Scientist: What surface of the target, a putative adhesin from Actinomycetes, does this antibody Fv cover?

Target: MRSDDGSVTAKGFAEPLEVRSADGAVRVGDTTGPLELHTDDASVRALGVASRSVRVSTQDGSVTLELGVVPDLVESRSDDGSISIGLPRDTSYRIETGSDDGSVDVSVPRDEGSAHVVTAHTQDGSVTVRNVD

Starting Fv: VH: DVQLQESGPSLVKPSQTLSLTCSVTGDSNTIEPWSWIRKFPGNRLEYMGYVNSTGNTYYNPSLKSRISITRDTSKNQYYLDLNSVTTEDTATYYCANMDLKYWGQGTLVTVSA VL: DIVLTQSPATLSVTPGNSVSLSCRASQSVDFNLHWYQQKSHESPRLLIKYGDALLSGIPSRFSGSGSGTDFTLSINSVETEDFGMYFCQQSKSKLQTFGGGTKLEIK

Predicted complex (target, then binder):
């Protein structure tokens, strides 16, 4: 799916989903297939994500991502926006995070040998990785 | 599910330190950040701050010189200390998780001579 | 600080009618606006997160809309159990803030 100026809303996709938006806000929910979201300046909100593979990138927008199932791979990147990732409880993750000028707050169990890889990087925003229900 | 309960004194004298405990039960995994919030008379809610799983804190700038939030992970307990209280600190105090989804029952603390 | 302004301060309604509650932010909070109900002698109860995501167990007569600075909580066919205080809360900044609340009361 692609949009230059309009907001994008997508729910309930079982197939691989790719969304590209220049300036329109992106709302995604209840996906089960691989998920890839890209925007330039708009914020991304993805809730109820049951995808095992998730990639999200933006330049200046913020990323809010909440997983409903334990993922195999989450990659999230922003230049100036903040990144918030919610992960299922009762497992451990291999976490790779960074921010040049913002804070990083990781409160999930970490295991460098975990098959569940979560990466989140921004330059000026903050990164939060936390458990959710 | 997660259950939270605040405990501590209900009456504190001006200039003393208000000290409260949040006890967390019900879930064996308590590694997430925990917050303190207070509700003043007149229904104004104020976020006070949090402590995260690594012991790092964030404090409301209006309280930064007076507030301390700490934890004891072996007991699943989280603590609020507010120094040099005045009558303006009279409020109902709540602990909550980072997403503010799970809240304690609240405890009223009155600051009075 | 991000200031959240709720209106009206009090809303009187006859059960069965529908209402809308407003929350306006002093600057954009993107999707980071959440709605709470608080009844007398109870703790706040999260109803809606991220503008429009209804929590599990919350009746479907509750709904949320908006993004950026203007947000609305709607209750279709208000029931007697719905009376109480409603607060909005933003989580865009580390200093989370709350609106002043709307009291929903029986007309």
């Amino acid at each position: 799916m692609r949009s230059d100026d309009g907001s994008v809303t997508a729910k309930g996709f079982a197939e691989p989903l790719e969304v590209r938006s220049a300036d329109g806000a992106v709302r995604v929910g209840d996906t089960t297939g691989p998920l890839e979201l890209h925007t330039d300046d708009a914020s991304v909100r993805a809730l109820g994500v049951a995808s095992r593979s998730v990639r999200v990138s933006t330049q200046d927008g913020s990323v809010t991502l909440e997983l409903g199932v334990v993922p195999d791979l989450v990659e999230s990147r922003s230049d100036d926006g903040s990144i918030s990732i919610g992960l299922p409880r009762d497992t451990s993750y291999r976490i790779e995070t960074g921010s040049d000028d913002g804070s990083v707050d990781v409160s999930v169990p970490r295991d460098e040998g975990s098959a569940h890889v979560v990466t989140a990087h921004t330059q000026d925003g903050s990164v939060t990785v936390r458990n959710v229900d | 599910d997660v259950q939270l309960q605040e405990s501590g004194p209900s009456l504190v004298k001006p200039s003393q330190t208000l000290s409260l405990t949040c006890s967390v039960t019900g879930d064996s995994n308590t590694i997430e950040p925990w917050s303190w919030i207070r509700k003043f008379p007149g229904n104004r809610l104020e976020y006070m701050g949090y402590v995260n799983s690594t012991g790092n804190t964030y404090y409301n700038p209006s309280l930064k010189s007076r507030i301390s939030i700490t934890r004891d992970t072996s007991k699943n307990q989280y603590y609020l200390d507010l120094n040099s209280v005045t009558t303006e600190d009279t409020a109902t105090y709540y602990c909550a998780n980072m997403d503010l989804k799970y809240w304690g029952q609240g405890t009223l603390v009155t600051v009075s001579a | 600080d991000i200031v959240l302004t709720q209106s009206p301060a009090t809303l009187s309604v006859t059960p069965g009618n529908s209402v809308s509650l407003s929350c306006r932010a002093s600057q954009s909070v993107d999707f980071n606006l959440h709605w709470y109900q608080q009844k007398s002698h109870e703790s706040p109860r999260l109803l809606i997160k991220y503008g429009d995501a209804l929590l599990s167990g919350i009746p479907s007569r509750f709904s949320g809309s908006g993004s950026g600075t203007d947000f609305t909580l709607s209750i279709n066919s208000v029931e007697t159990e719905d009376f109480g205080m409603y607060f909005c809360q933003q989580s865009k900044s580390k200093l989370q803030t709350f609106g002043g609340g709307t009291k929903l009361e029986i007309k």

Colleague: A patch of strands and loops rich in charged side chains. Numbering is sequential along each chain, and residues without a VH or VL label are the target's. All structures here, and all gains or losses in binding, are computed rather than measured.

Scientist: The first trial is VH p.Tyr50His + VH p.Thr54Trp + VL p.Tyr50Glu. VH Tyr50 hydrogen-bonds to Asp105, and VH Thr54 grazes Val106. VL Tyr50 lies against Arg45, Leu47, Thr64 and Glu66, hydrogen-bonding to Glu66, Arg130 and, through backbone, Arg45.

Colleague: Predicted binding is greatly reduced, with no reliable placement. Glutamate probably cannot replace the ring's packing and may repel Glu66, though the VH replacements could contribute.

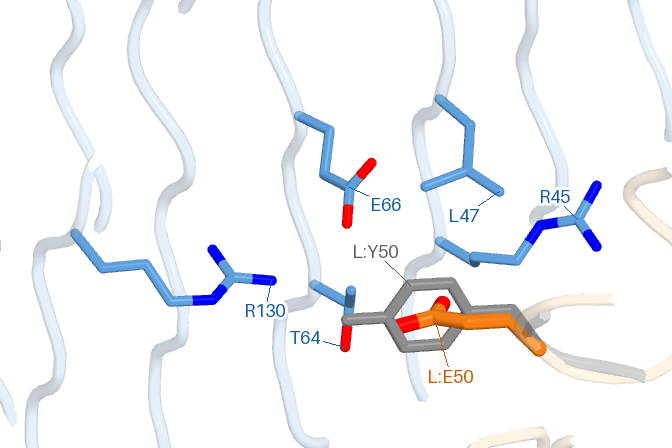
VL p.Tyr50Glu overlaid on the parent pose near Arg45, Glu66 and Arg130, with old side chains gray, new ones orange and target residues blue. Throughout, dashed lines are the polar contacts of just the one model drawn; a bond that most other predictions lack is treated as absent in the text.

Scientist: And VH p.Tyr50Glu + VH p.Asn52Glu + VL p.Asp30Ser? Both VH residues hydrogen-bond to Asp105, and VL Asp30 to Ser43.

Colleague: Predicted affinity falls sharply, and the complex is uncertain. Two new carboxylates near Asp105 plausibly repel it.

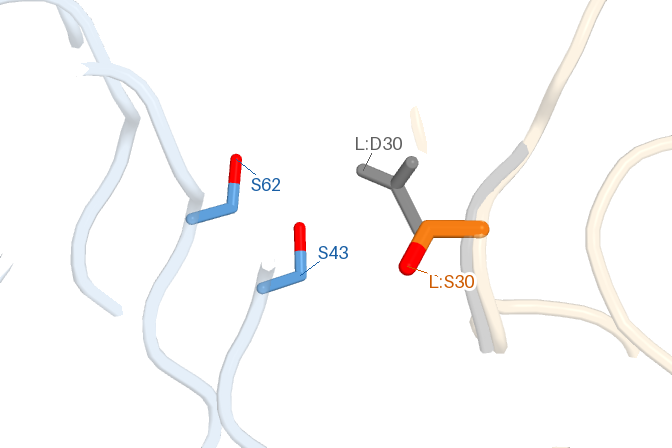
VL p.Asp30Ser overlaid on the parent pose near Ser43 and Ser62.

Scientist: What about VH p.Tyr50His + VH p.Ser53Tyr + VH p.Lys101Gly? These positions hydrogen-bond to Asp105, touch Ser107 and form a salt bridge with Asp133, respectively.

Colleague: It ranks far lower, without a dependable pose. Glycine cannot supply the salt bridge, and tyrosine may crowd the Ser107 loop.

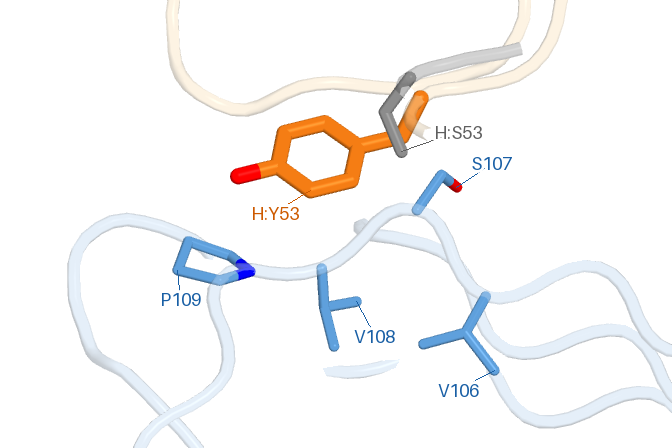
VH p.Ser53Tyr overlaid on the parent pose near Val106 through Pro109.

Scientist: Next is VH p.Met98Gln + VL p.Ser93Gly, in the two CDR3 loops. Neither original residue steadily touches the target.

Colleague: Predicted binding is improved, making this the parent sequence. VH Gln98 rests against Arg130, while VL Gly93 makes no steady contact. Contacts with Ser107 and Ser103 are lost elsewhere. An amide may suit this polar surface better than methionine, but neither replacement is isolated.

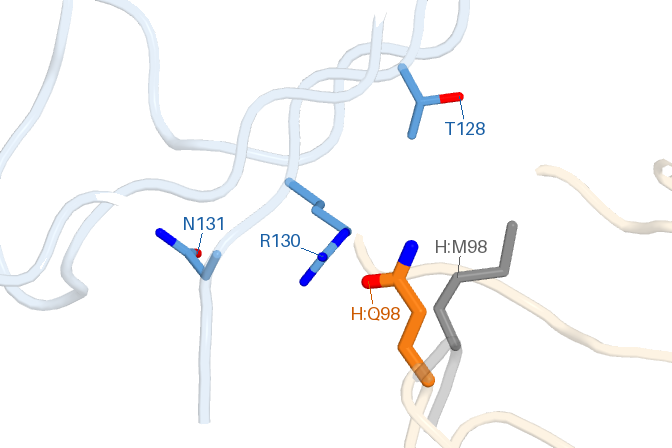
VH p.Met98Gln with Thr128, Arg130 and Asn131.

Scientist: How about VH p.Ile31Tyr + VH p.Pro33Ala + VH p.Tyr50Phe? In this parent, the first two lack steady contacts and VH Tyr50 only brushes Asp105.

Colleague: Predicted binding is essentially unchanged, so the parent stays. VH Tyr31 lies along Ser107, Val108 and Pro109, the other two make no steady contact, and VH Asp99 gains packing against Arg130. Added contact evidently need not bring a gain.

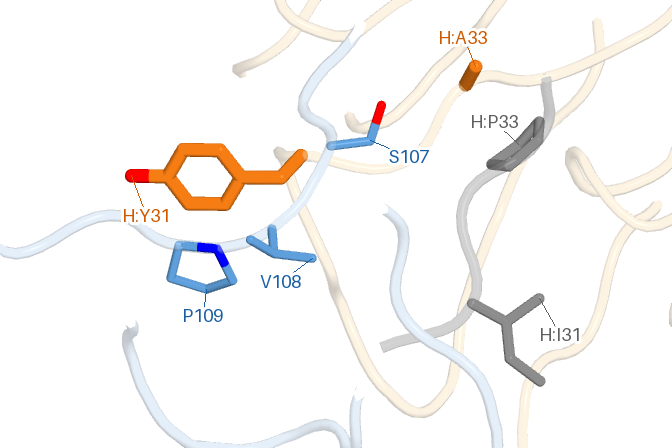
VH p.Ile31Tyr + VH p.Pro33Ala near Ser107 through Pro109, with the parent overlaid on the new pose.

Scientist: Then VH p.Asn52Thr + VL p.Asp30Tyr + VL p.Ala53Asn? VH Asn52 grazes Asp105, VL Asp30 hydrogen-bonds to Ser43 and Ser62, and VL Ala53 skims Arg45 and Leu47.

Colleague: A large predicted loss, with no trustworthy placement. A bulky ring may fit poorly where a small carboxylate engages two serines.

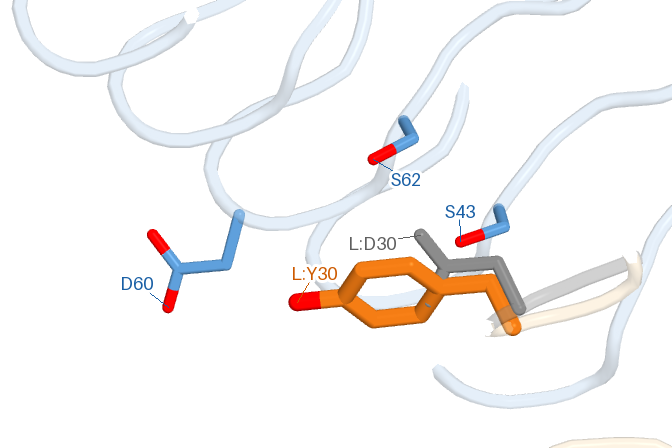
VL p.Asp30Tyr overlaid on the parent pose near Ser43, Asp60 and Ser62.

Scientist: Consider VH p.Tyr50Asn + VH p.Tyr102His + VL p.Asp52Pro. VH Tyr50 brushes Asp105, VH Tyr102 rests on Asp133, and VL Asp52 pairs with Arg27 and Arg45.

Colleague: It is predicted to bind much more weakly, its pose unresolved. Proline removes the charge facing both arginines and may distort CDR-L2.

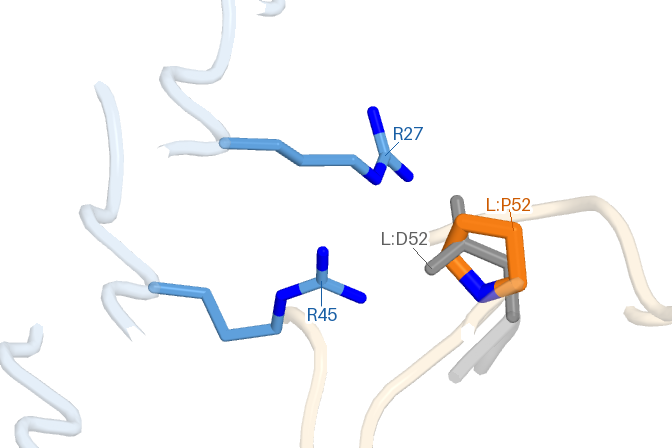
VL p.Asp52Pro overlaid on the parent pose near Arg27 and Arg45.

Scientist: What of VH p.Ile31Tyr + VH p.Tyr50Phe + VH p.Thr54Asp? Only VH Tyr50 touches the target, lightly, at Asp105.

Colleague: Predicted affinity rises, and this becomes the parent sequence. VH Tyr31 packs against Val108 and Pro109; the other two have no steady partner. Compared with the earlier trial sharing two of these replacements, it adds VH Asp54 and keeps VH Pro33. The contacts do not explain the difference.

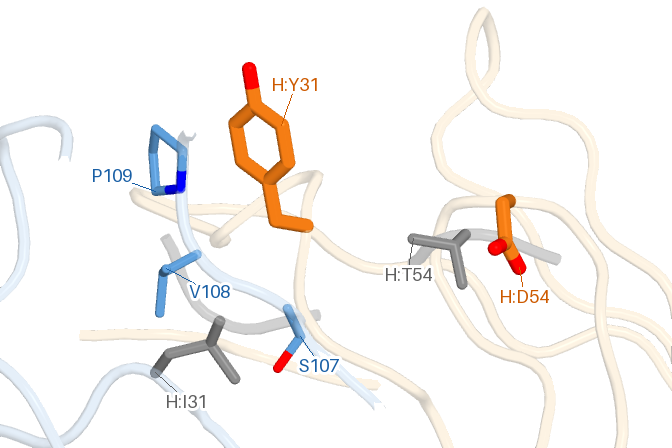
VH p.Ile31Tyr + VH p.Thr54Asp near Ser107 through Pro109, with the preceding parent overlaid on the new pose.

Scientist: Now VH p.Tyr31Trp + VL p.Phe31Ile + VL p.Asp52Gln. VH Tyr31 covers Val108 and Pro109. VL Phe31 spans Ala25, Arg27, Ser43, Val44 and Arg45, and VL Asp52 pairs with both arginines.

Colleague: This ranks far lower. The Fv sits differently, with VH Trp31 against Arg130, VL Ile31 against Arg110 and VL Gln52 unengaged. Losing both the flat ring and the acid probably releases the arginine pair.

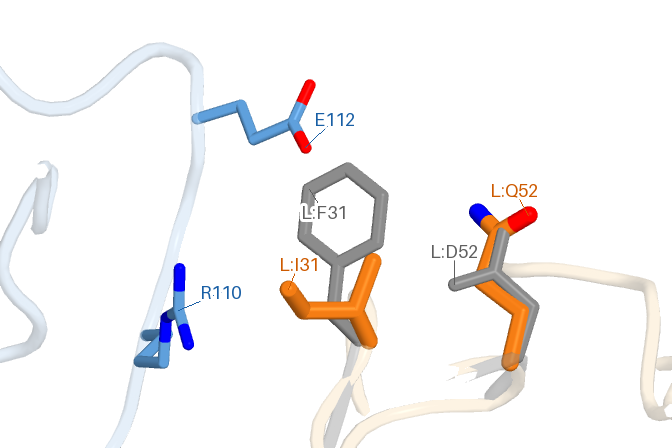
VL p.Phe31Ile + VL p.Asp52Gln with Arg110 and Glu112, the parent overlaid on the new pose.

Scientist: And VH p.Glu32Leu + VH p.Asp99Val + VL p.Asp30Asn? VH Glu32 pairs with Arg89, VH Asp99 with Arg130, and VL Asp30 hydrogen-bonds to Ser43 and Ser62.

Colleague: Predicted binding is sharply reduced, and no convincing complex emerges. Removing three acids at once, two for hydrophobic residues, probably leaves the arginines poorly matched.

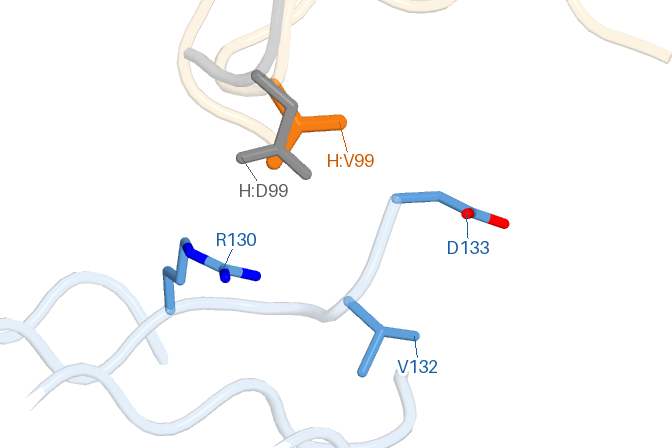
VH p.Asp99Val with Arg130, Val132 and Asp133.

Scientist: What happens with VH p.Tyr102Asn + VL p.Tyr50Trp? VH Tyr102 hydrogen-bonds to Asp133, and VL Tyr50 has its network from Arg45 to Arg130.

Colleague: Predicted affinity falls steeply. VL Trp50 keeps much of that network but loses the Arg130 hydrogen bond and the packing against Glu66, while VH Asn102 loses hold of Asp133. Either tyrosine's reach and hydroxyl could matter.

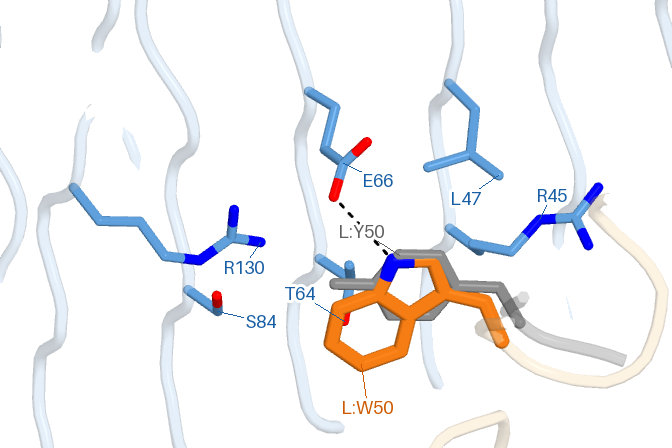
VL p.Tyr50Trp with Arg45, Leu47, Thr64, Glu66 and Arg130.

Scientist: Take VH p.Glu32His + VH p.Pro33Ala + VL p.Gln96Asn. VH Glu32 pairs with Arg89, VH Pro33 touches Ser107, and VL Gln96 has no steady partner.

Colleague: A predicted gain, carried forward as the parent sequence. VH His32 packs against Pro109, VH Ala33 grazes Ser107, and VL Asn96 remains unengaged. VH Tyr31 moves from Val108 and Pro109 to Arg89, which VH Thr30 now hydrogen-bonds, while VH Asn29 releases Asn131. CDR-H1 seems to reseat, perhaps more than offsetting the lost salt bridge.

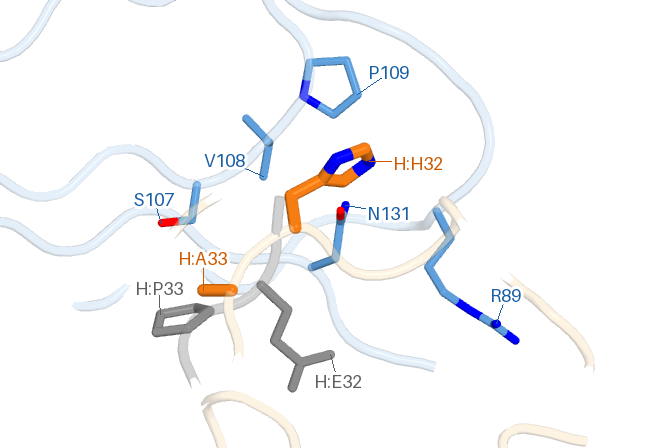
VH p.Glu32His + VH p.Pro33Ala with Arg89, Ser107 and Pro109.

Scientist: How does VH p.Thr30Lys + VH p.His32Asp + VH p.Phe50Tyr fare? VH Thr30 touches Asp90 and hydrogen-bonds to Arg89, VH His32 contacts Pro109, and VH Phe50 now rests on Asp105.

Colleague: It ranks lower. VH Asp32 restores a salt bridge to Arg89, but VH Lys30 makes no steady contact and VH Tyr50 only skims Asp105. VH Tyr31 leaves Arg89 and Asp133 for Val108 and Pro109. The salt bridge apparently cannot compensate for undoing the loop's arrangement.

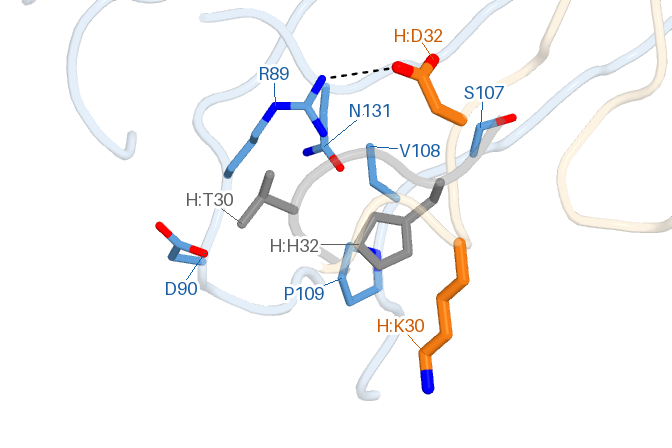
VH p.His32Asp + VH p.Thr30Lys with Arg89, Asp90 and Pro109.

Scientist: What about VH p.Asn52Ser + VL p.Phe31Arg + VL p.Tyr50Phe? VH Asn52 hydrogen-bonds to Ser107 and the Val106 backbone. VL Phe31 covers Arg27 and Arg45, and VL Tyr50 bonds to Glu66 and Arg130.

Colleague: Predicted binding is much reduced, with the placement in doubt. The new arginine would face two like charges, and phenylalanine lacks tyrosine's hydrogen-bonding hydroxyl.

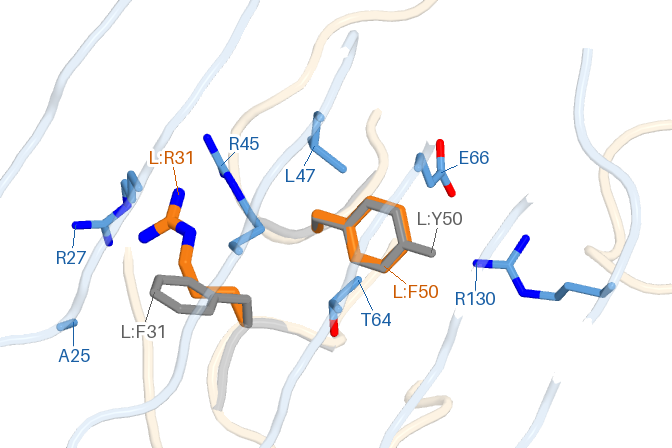
VL p.Tyr50Phe + VL p.Phe31Arg overlaid on the parent pose near Arg27, Arg45, Glu66 and Arg130.

Scientist: And VH p.Tyr31Gln + VL p.Tyr50Lys + VL p.Lys92Thr? VH Tyr31 contacts Arg89 and hydrogen-bonds to Asp133, VL Tyr50 holds its network, and VL Lys92 grazes Ser62.

Colleague: It is predicted to bind far more weakly, with no settled pose. Two contacting rings disappear, and lysine, though complementary to Glu66, may be repelled by Arg45 and Arg130.

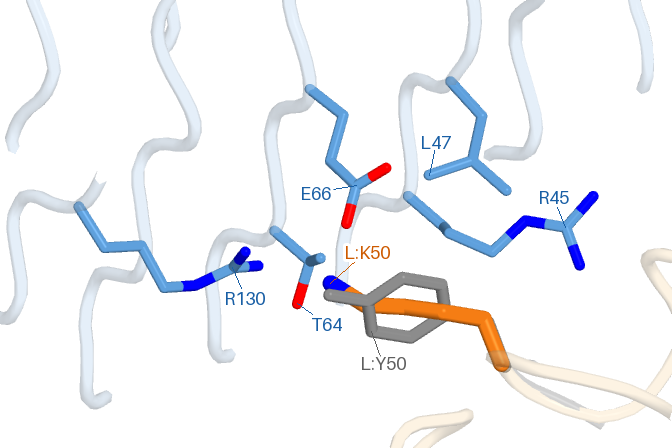
VL p.Tyr50Lys overlaid on the parent pose near Arg45, Glu66 and Arg130.

Scientist: Then VH p.Thr30Arg + VL p.Phe31Gly + VL p.Lys94Arg? VH Thr30 engages Arg89 and Asp90, VL Phe31 spans Ala25 to Arg45, and VL Lys94 brushes Ser103.

Colleague: Another large predicted loss, without a credible pose. Glycine removes a broad packing surface, and VH Arg30 may repel Arg89.

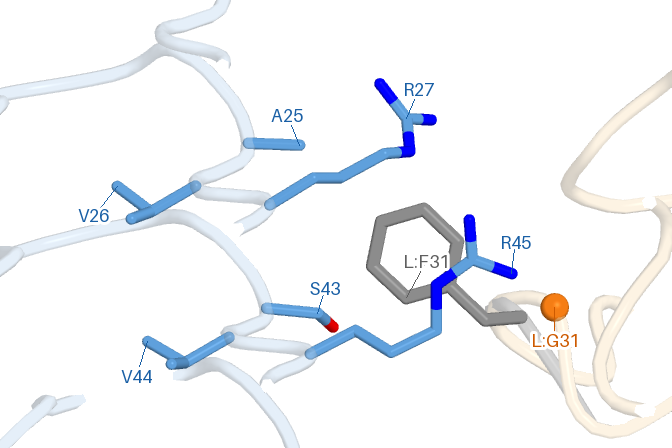
VL p.Phe31Gly with Ala25, Arg27, Ser43, Val44 and Arg45.

Scientist: Which design comes out best overall?

Colleague: The current parent ranks far higher than the start, with a confidently predicted interface. It carries VH p.Ile31Tyr + VH p.Glu32His + VH p.Pro33Ala + VH p.Tyr50Phe + VH p.Thr54Asp + VH p.Met98Gln + VL p.Ser93Gly + VL p.Gln96Asn.

Final Fv: VH: DVQLQESGPSLVKPSQTLSLTCSVTGDSNTYHAWSWIRKFPGNRLEYMGFVNSDGNTYYNPSLKSRISITRDTSKNQYYLDLNSVTTEDTATYYCANQDLKYWGQGTLVTVSA VL: DIVLTQSPATLSVTPGNSVSLSCRASQSVDFNLHWYQQKSHESPRLLIKYGDALLSGIPSRFSGSGSGTDFTLSINSVETEDFGMYFCQQSKGKLNTFGGGTKLEIK

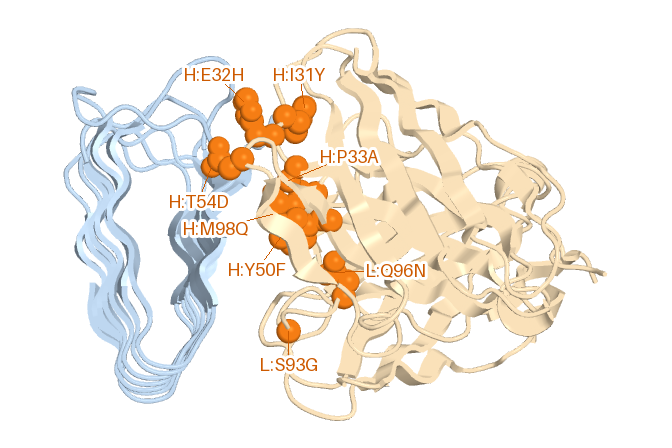
The whole final complex, target pale blue and binder pale orange, with side chains differing from the start as orange spheres.

Scientist: So what does this target want from a binder?

Colleague: The predictions favor keeping the VL contacts: Tyr50's ring and hydroxyl reaching Arg45, Glu66 and Arg130, Phe31's flat face across Arg27 and Arg45, and acids at VL 30 and 52 for the serines and Arg45. VL Lys49 pairs with Glu66.

On VH, they favor Thr30 and Tyr31 against Arg89, His32 against Pro109, and Asn52 bonding to Val106 and Ser107. Asp105 meets VH Phe50 and, in the final model, hydrogen-bonds to VH Gln98, while Asp133 takes VH Lys101 and VH Tyr102.

They disfavor removing the VL rings, stripping several acids together, placing positive charges beside the target's arginines, and putting acids at VH 50 and 52 near Asp105. Every trial combines replacements, so each position's role remains an inference.